How does a small protein hold a surface that is part exposed backbone, part aromatic ring and part charge? Backbone groups need hydrogen-bond partners, rings favor cover from water, and charges need compatible neighbors. All three occur at this site on an acyl-CoA thioesterase from Fastidiosibacteraceae, where the N-terminal strand lies near helices.

The target sequence: MYFQNLNVDDAHIDFQGIVDGLYYPFYMEKVRHDYLKDAFGLDIVEQANKGNLFVLASYEIKFKHSLKKGDALKVTCQLKEIKGVKFIVYQEILVDGKVCAQAEFIVTCVPKSGGRPFIPEEIKQKSAQIADS

The starting minibinder, of 92 residues: NLPESKGVELSDENGLRAEIEFGKDKRGRTRYRFPAPAKNAKARKTARILKRALDAFAAGDPALAELAAELKKNSPQIDRQFSLFVDVAKAN

Predicted complex (target, then binder):
């Protein structure tokens, strides 16, 4: 499973002394974009310049434990499933091996020209290999 | 603040867990660790083969092909995850 180690940004601490829930998807997004580039060769900025937009259709986050100032975060990222023209990315945030958050992100790709949503071929090919194993 | 890093986490049904970081240390070696001791002889054997495969990969050693085959024989799950690491490491 792909992962990155990150530090909590002090600017993300809320008035209660914990990371604001709005920043959990921020840490996850950074890792998810690097995951797409590293594992699939899909640089989302380059893809946008080519007219292919990665669009977040929806996501769900389950908050299990608060993140605090000074926490060292391990953020995981895994392609979970392809459903039609959407793909599902599963991510966790861990601190000291404890799962603090779990999320599913539903993503699709749309042509800037206004065509139908699609799954990039790089994802289809890698997903077929993962599914056969 | 700890240095940011990225890598691949490996696990199998025998309870072996490993973390492999992308990039090389000052000696040109791949950083890896085992978060918990291997629980049984099968997991310990897989860990030894994995360590040798990682060293061979970092060194460009042609023995990697035989070590990867041995890894697949002992743990297909670890082999698939090791292959992901290799593919990503070569692409960068």
């Amino acid at each position: 499973m792909y992962f990155q180690n990150l530090n909590v940004d002090d600017a993300h601490i809320d008035f209660q002394g914990i990371v604001d829930g709005l920043y959990y998807p921020f840490y996850m997004e950074k890792v998810r974009h690097d995951y797409l580039k590293d594992a699939f060769g899909l640089d989302i900025v380059e893809q946008a310049n080519k007219g292919n937009l990665f669009v977040l259709a929806s996501y769900e986050i389950k908050f299990k434990h608060s993140l605090k100032k000074g926490d060292a975060l391990k953020v995981t990222c895994q392609l979970k499933e392809i459903k039609g023209v959407k793909f599902i990315v599963y991510q966790e945030i861990l601190v000291d091996g404890k799962v603090c958050a779990q999320a599913e992100f539903i993503v699709t790709c749309v042509p800037k020209s206004g065509g139908r949503p699609f799954i990039p071929e790089e994802i289809k090919q890698k997903s077929a290999q993962i599914a056969d194993s | 603040n700890l240095p940011e890093s990225k890598g691949v986490e490996l696990s199998d049904e025998n309870g072996l867990r490993a973390e492999i970081e992308f990039g090389k240390d000052k000696r040109g070696r791949t950083r890896y660790r085992f978060p918990a001791p291997a629980k049984n002889a099968k997991a310990r054997k897989t860990a030894r083969i994995l360590k040798r495969a990682l060293d061979a990969f970092a060194a460009g050693d042609p023995a990697l092909a035989e070590l990867a085959a041995e890894l697949k024989k002992n743990s297909p799950q670890i082999d698939r995850q090791f292959s992901l690491f290799v593919d990503v490491a070569k692409a960068n």

Every structure and binding outcome here comes from prediction, and none from measurement. Each round makes replacements in the binder and is compared with the reference, the best design so far.

## Round 1: R33Q

Problem: Binder R33, in the third strand, has no lasting contact with the target. Can R33Q matter?

Solution: Predicted binding is improved, and this design becomes the reference. Q33 makes no lasting contact either, but binder E21 gains a hydrogen bond to target N5, binder D87 a salt bridge to target K126, and binder V88 contact with target Y2. Binder N1 and F22 lose their packing. Any effect is presumably indirect.

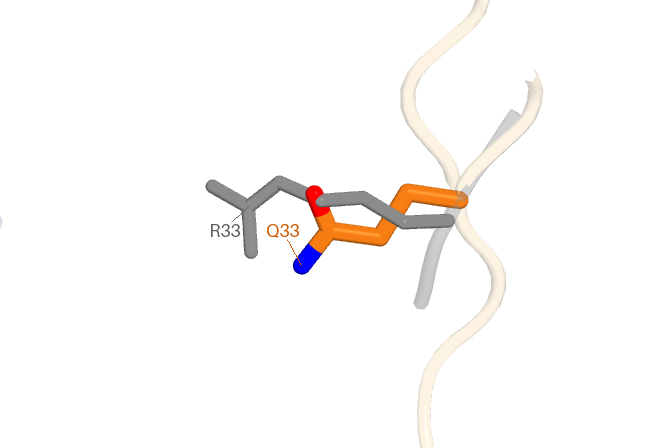
R33Q, with the old side chain gray and the new one orange; target residues, blue in close-ups, are too distant to appear here. In every panel, a dashed line is a polar contact in that particular model; the description keeps to bonds found in a majority of the models.

## Round 2: E19D

Problem: Binder E19, in the second strand, lies against target F3 and forms a salt bridge with target K74. What does the shorter acid of E19D do?

Solution: Predicted binding is essentially unchanged, and the reference stays. D19 keeps both contacts, suggesting some latitude in length.

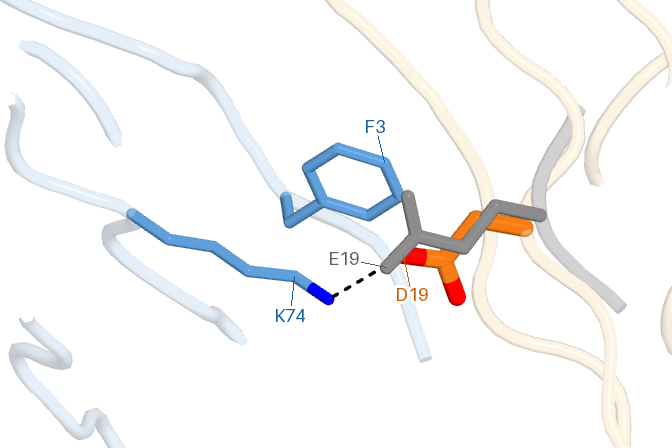
E19D beside target F3 and K74.

## Round 3: N1S/E4N/A68Q/K72R

Problem: In the binder's opening loop, N1 grazes target N7, and E4 grazes target N5 and N7. A68 and K72, in its second helix, have no regular target partners. How does N1S/E4N/A68Q/K72R fare?

Solution: The set is expected to help and is carried forward. Binder S1 only brushes target N5, and binder N4 brushes target N5 and L6. These light contacts do not explain the gain, and no single replacement can take credit.

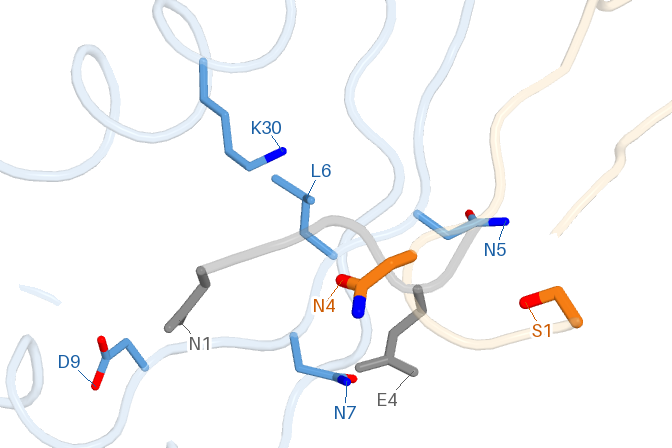
E4N and N1S with target N5, L6, N7, D9 and K30.

## Round 4: V8L/E19D/L84Q/A91H

Problem: Binder V8, in the first strand, skims target M1 and F3, while binder E19 meets target F3 and K74. In the binder's third helix, L84 rests on target A39 and A91 on target D38. What follows from V8L/E19D/L84Q/A91H?

Solution: Predicted binding is sharply reduced, and the set is dropped. The binder can no longer be placed reliably. E19D alone is tolerated, so suspicion falls on the other replacements or on the combination.

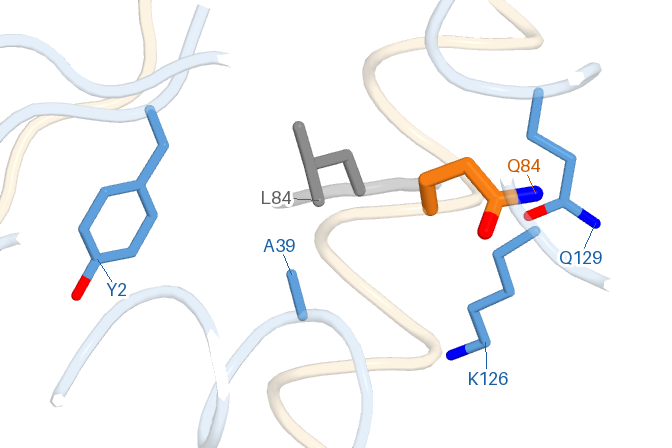
L84Q, overlaid on the reference pose, with target Y2, A39, K126 and Q129.

## Round 5: E19R

Problem: Binder E19 touches target F3 and pairs with target K74. What if E19R reverses its charge?

Solution: This is expected to hurt badly, so E19 stays. R19 still reaches F3, but puts a positive charge beside K74, making repulsion a likely cause. Binder E21, R80 and V88 also lose their packing against target F3, D132 and Y2, respectively.

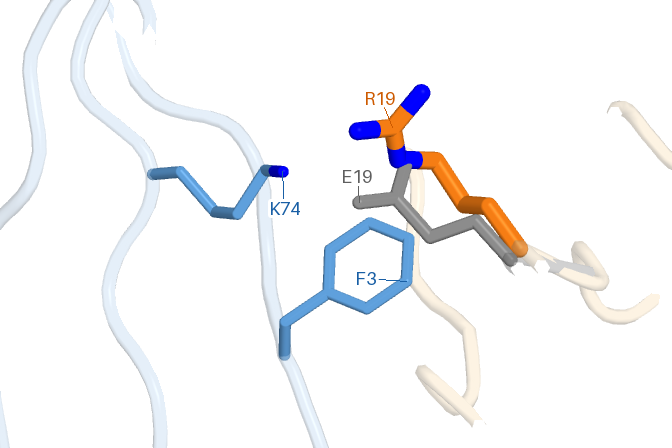
E19R beside target F3 and K74.

## Round 6: N4E/E21L/R27N/Q77K

Problem: Binder N4 brushes target N5 and L6. Binder E21, in the second strand, lies on target F3 and hydrogen-bonds to target N5. The binder's loop residue R27 and third-helix Q77 lack stable target contacts. What does N4E/E21L/R27N/Q77K bring?

Solution: Predicted binding is reduced, and the reference stands. Binder E4 gains packing with target L6 and a salt bridge to target K30, and binder K77 grazes the target's C-terminus. Binder L21 keeps F3 but cannot make the side-chain hydrogen bond, and binder L84 leaves target A39. With other contacts shifting too, the cause cannot be isolated.

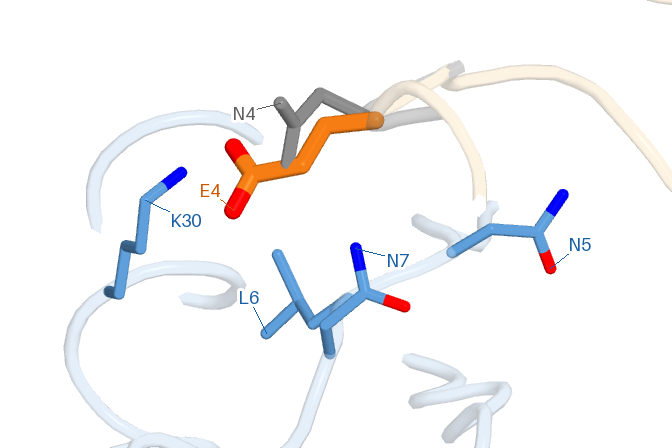
N4E with target N5, L6, N7 and K30.

## Round 7: L2V/E9N/L84I/N92H

Problem: Binder E9, in the first strand, pairs its backbone with target M1, lies against target F3 and forms a salt bridge with target K74. Binder L84 rests on target A39. At the binder's two ends, L2 grazes target N5 and N92 hydrogen-bonds to target D38. Where does L2V/E9N/L84I/N92H lead?

Solution: Predicted binding is greatly reduced, and none is kept. No dependable bound arrangement emerges. Losing the E9 charge could contribute, as could a beta-branched isoleucine in the helix, but this round cannot separate the replacements.

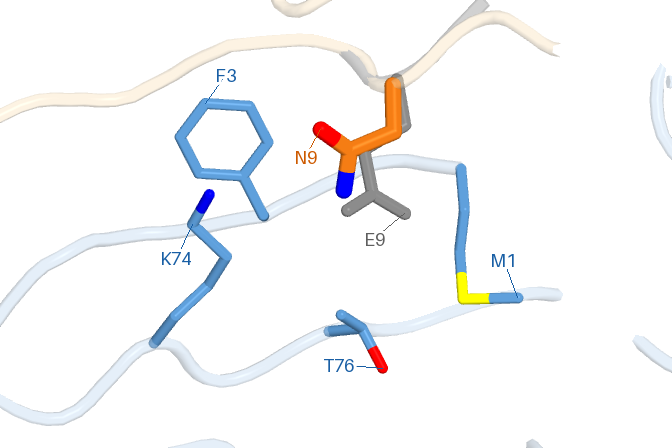
E9N with target M1, F3, K74 and T76.

## Round 8: N40S

Problem: Binder N40 sits in a loop with no persistent target contact. What comes of N40S?

Solution: It is expected to hurt severely and is discarded. S40 also stays off the target, yet binder E19 and E21 lose their packing on target F3, and binder E9 its packing on target K74, while other contacts form. The loop may help position the sheet, though that is only an inference.

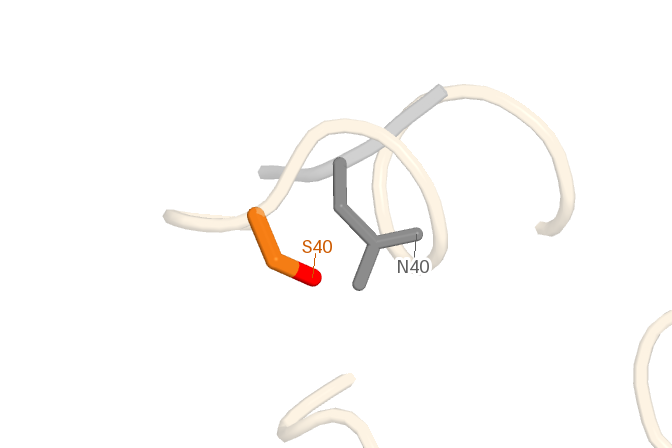
N40S, with no target residue near enough to draw.

## Round 9: G7W

Problem: Binder G7, in the first strand, makes a backbone hydrogen bond with target F3. What happens when G7W adds an aromatic side chain?

Solution: Predicted binding is steeply reduced, so glycine remains. The variant has no convincing placement on the target. Strand pairing needs a close approach, and the bulky indole probably obstructs it.

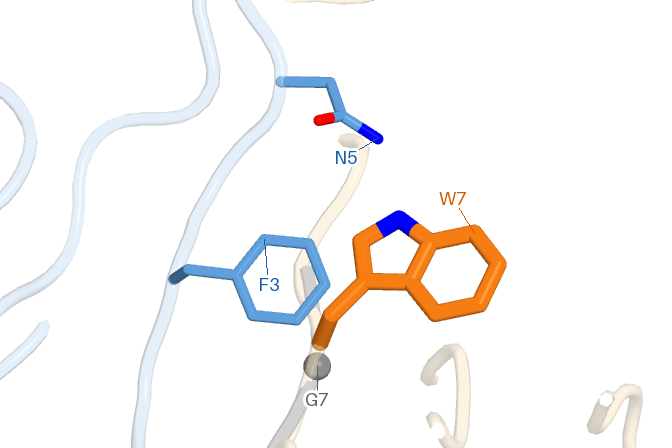
G7W with target F3 and N5.

## Round 10: L84K

Problem: Binder L84 lies against the methyl group of target A39. How does the longer, charged side chain of L84K do?

Solution: L84K is expected to hurt greatly and is left behind. K84 trades A39 for target Q129, lying against it and hydrogen-bonding to its backbone. Binder E9 and E21 also lose their packing on target F3. The polar contact seems a poor substitute for leucine's nonpolar fit.

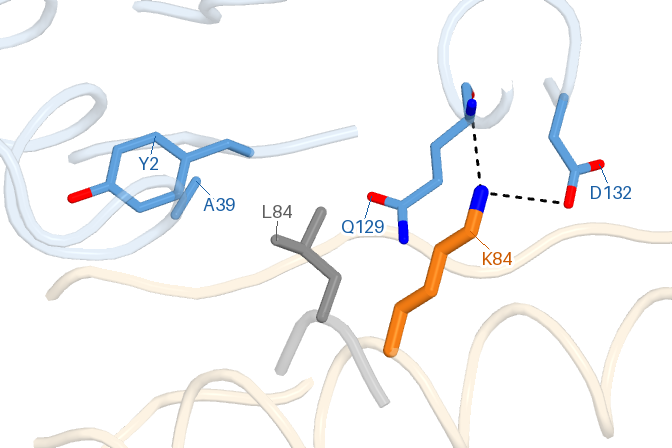
L84K with target Y2, A39, Q129 and D132.

## Round 11: N92S

Problem: The binder's terminal N92 hydrogen-bonds to target D38. What is the effect of N92S, smaller but still polar?

Solution: Predicted binding is reduced, and N92 is retained. S92 only skims D38, and binder L84 loses contact with target A39. Serine is probably too short to sustain the hydrogen bond.

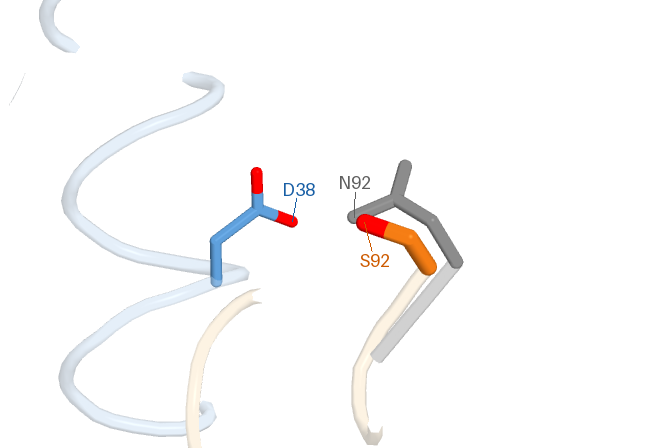
N92S beside target D38.

## Round 12: P37K

Problem: Binder P37, in the fourth strand, has no consistent partner on the target. Does P37K change anything?

Solution: It is expected to help, and it joins the reference. K37 finds no target partner either, so contacts offer no explanation. Proline lacks a backbone NH and often distorts strands, so replacing it may steady the binder's fold.

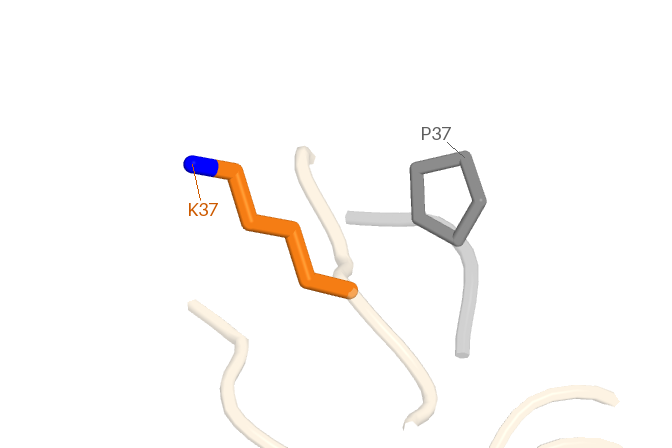
P37K, with the old binder overlaid on the new pose and no target residue near enough to draw.

## Round 13: E19M

Problem: Binder E19 offers packing to target F3 and a negative charge to target K74. What happens with the uncharged E19M?

Solution: Predicted binding is about the same, and the reference keeps E19. M19 still covers F3 but forms no salt bridge, and the hydrogen bond from binder E21 to target N5 also goes. The bridge therefore looks dispensable, which suggests that arginine's trouble in round 5 is its positive charge.

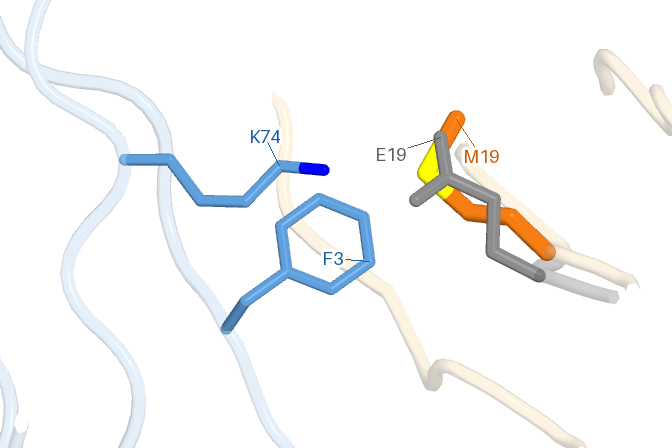
E19M beside target F3 and K74.

## Round 14: S5E/G7I/Q77H/L84F

Problem: Binder S5, just before the first strand, hydrogen-bonds to target N5, and binder G7 pairs with the backbone of target F3. Binder Q77 now grazes target D132, and binder L84 rests on target A39. How does S5E/G7I/Q77H/L84F turn out?

Solution: The set is expected to hurt heavily and is not adopted. No trustworthy complex is predicted. Bulk at binder position 7 is a plausible cause, given G7W, but the other replacements may share the blame.

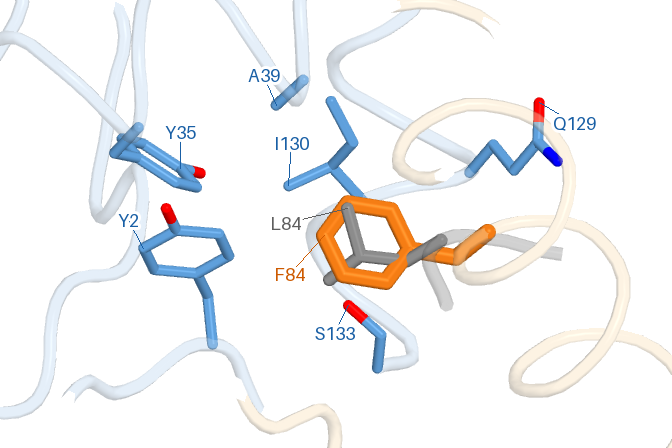
L84F with target Y2, Y35, A39, Q129, I130 and S133.

## Round 15: Q81I

Problem: Binder Q81, in the third helix, leans on target S133. What does the nonpolar Q81I do here?

Solution: Predicted binding is reduced, leaving the reference as it is. I81 merely brushes target M1, binder R80 loses its packing on target D132, and binder E21 its bond to target N5. Flexible, polar glutamine probably suits the target's polar tail better.

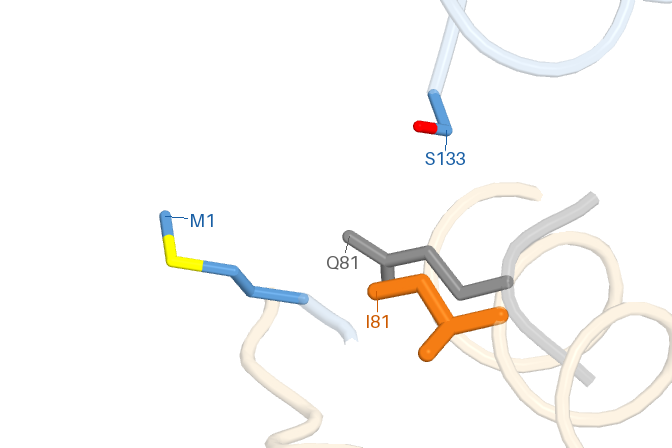
Q81I with target M1 and S133.

## Round 16: V8L

Problem: Binder V8 lightly touches target M1, Y2 and F3. What does V8L do on its own?

Solution: It is expected to hurt, and valine stays. L8 settles against Y2, so the contacts do not account for the decline. Valine's stronger preference for strands may matter more than the added packing.

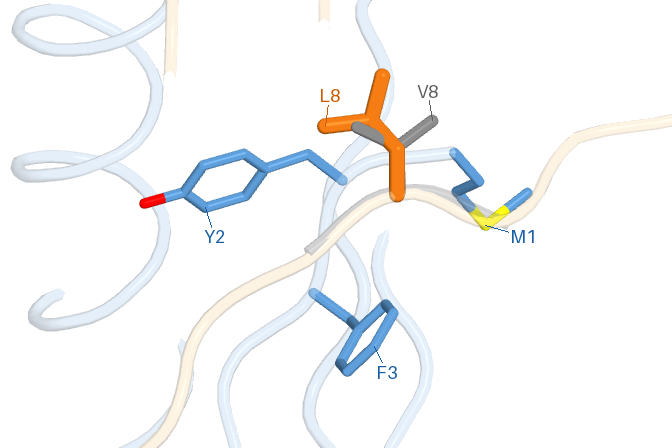
V8L with target M1, Y2 and F3.

## Round 17: A91L

Problem: Binder A91, at the end of the third helix, sits against target D38. What results from enlarging it with A91L?

Solution: Predicted binding is much reduced, and alanine is kept. L91 still contacts D38. Binder E21 loses its bond to target N5, but that also happens harmlessly in round 13. More likely, leucine crowds the aspartate or screens its charge from water.

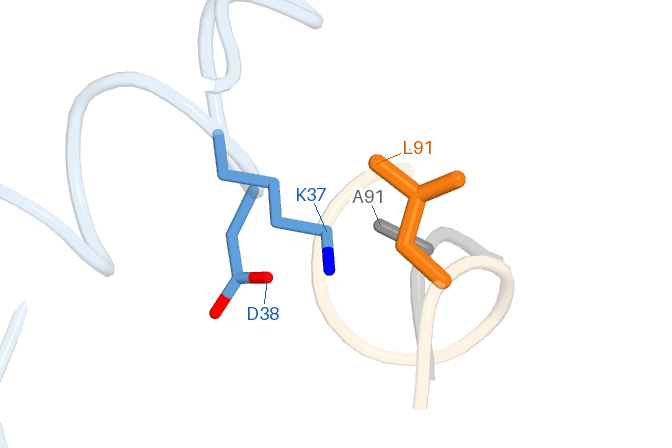
A91L with target K37 and D38.

## Round 18: K6D

Problem: Binder K6, in the first strand, lies along target Q4 and forms a salt bridge with target D38. What does K6D do?

Solution: It is expected to hurt a great deal and is set aside. The binder's position becomes uncertain. Aspartate probably turns attraction to D38 into repulsion, and offers less chain to lie along Q4.

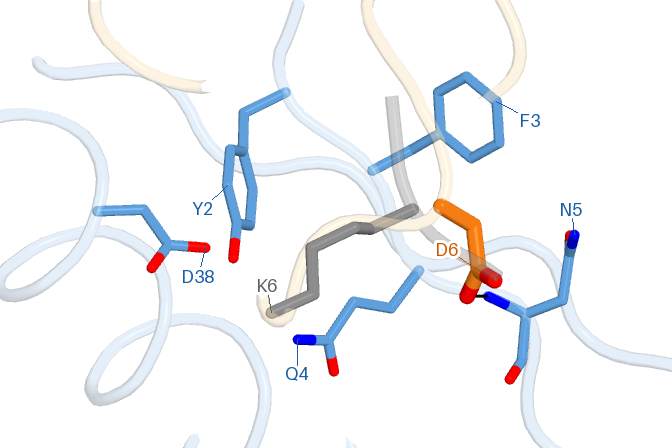
K6D with target Y2, F3, Q4, N5 and D38.

## What the target asks of a binder

The best design is the reference from round 12, carrying N1S/E4N/R33Q/P37K/A68Q/K72R. Its predicted binding is greatly improved over the start, and its interface is modeled with confidence.

Its sequence: SLPNSKGVELSDENGLRAEIEFGKDKRGRTRYQFPAKAKNAKARKTARILKRALDAFAAGDPALAELQAELRKNSPQIDRQFSLFVDVAKAN

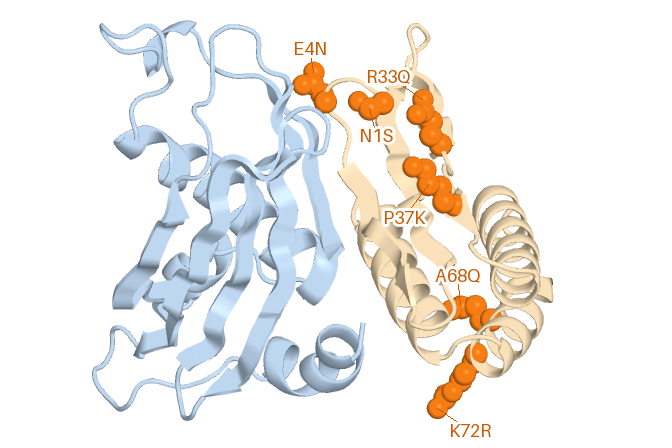
The final complex, with the target pale blue, the binder pale orange and side chains that differ from the start as orange spheres.

The predictions favor a binder whose S5, G7 and E9 pair backbones with target N5, F3 and M1. Along that stretch, they prefer lysine at 6 facing target D38, glycine at 7 and valine at 8. Binder E9, E19 and E21 cover target F3, with E9 and E19 bridging to target K74, although position 19 accepts either acid or methionine.

The binder's third helix carries the rest. The predictions favor polar glutamine at 81 by target S133, leucine at 84 on target A39, and small alanine at 91 followed by hydrogen-bonding asparagine at 92, both by target D38. Binder R80 meets target Q129 and D132, binder D87 pairs with target K126, and binder V88 rests on target Y2 and D38, though these positions go untested.

The predictions disfavor like charges beside target K74 or D38, bulk at binder positions 7 and 91, lysine at 84 and serine at 40. The favored replacements all lie at the fringe of the interface or outside it, which argues for preserving the central contacts while cautiously varying the fold that supports them.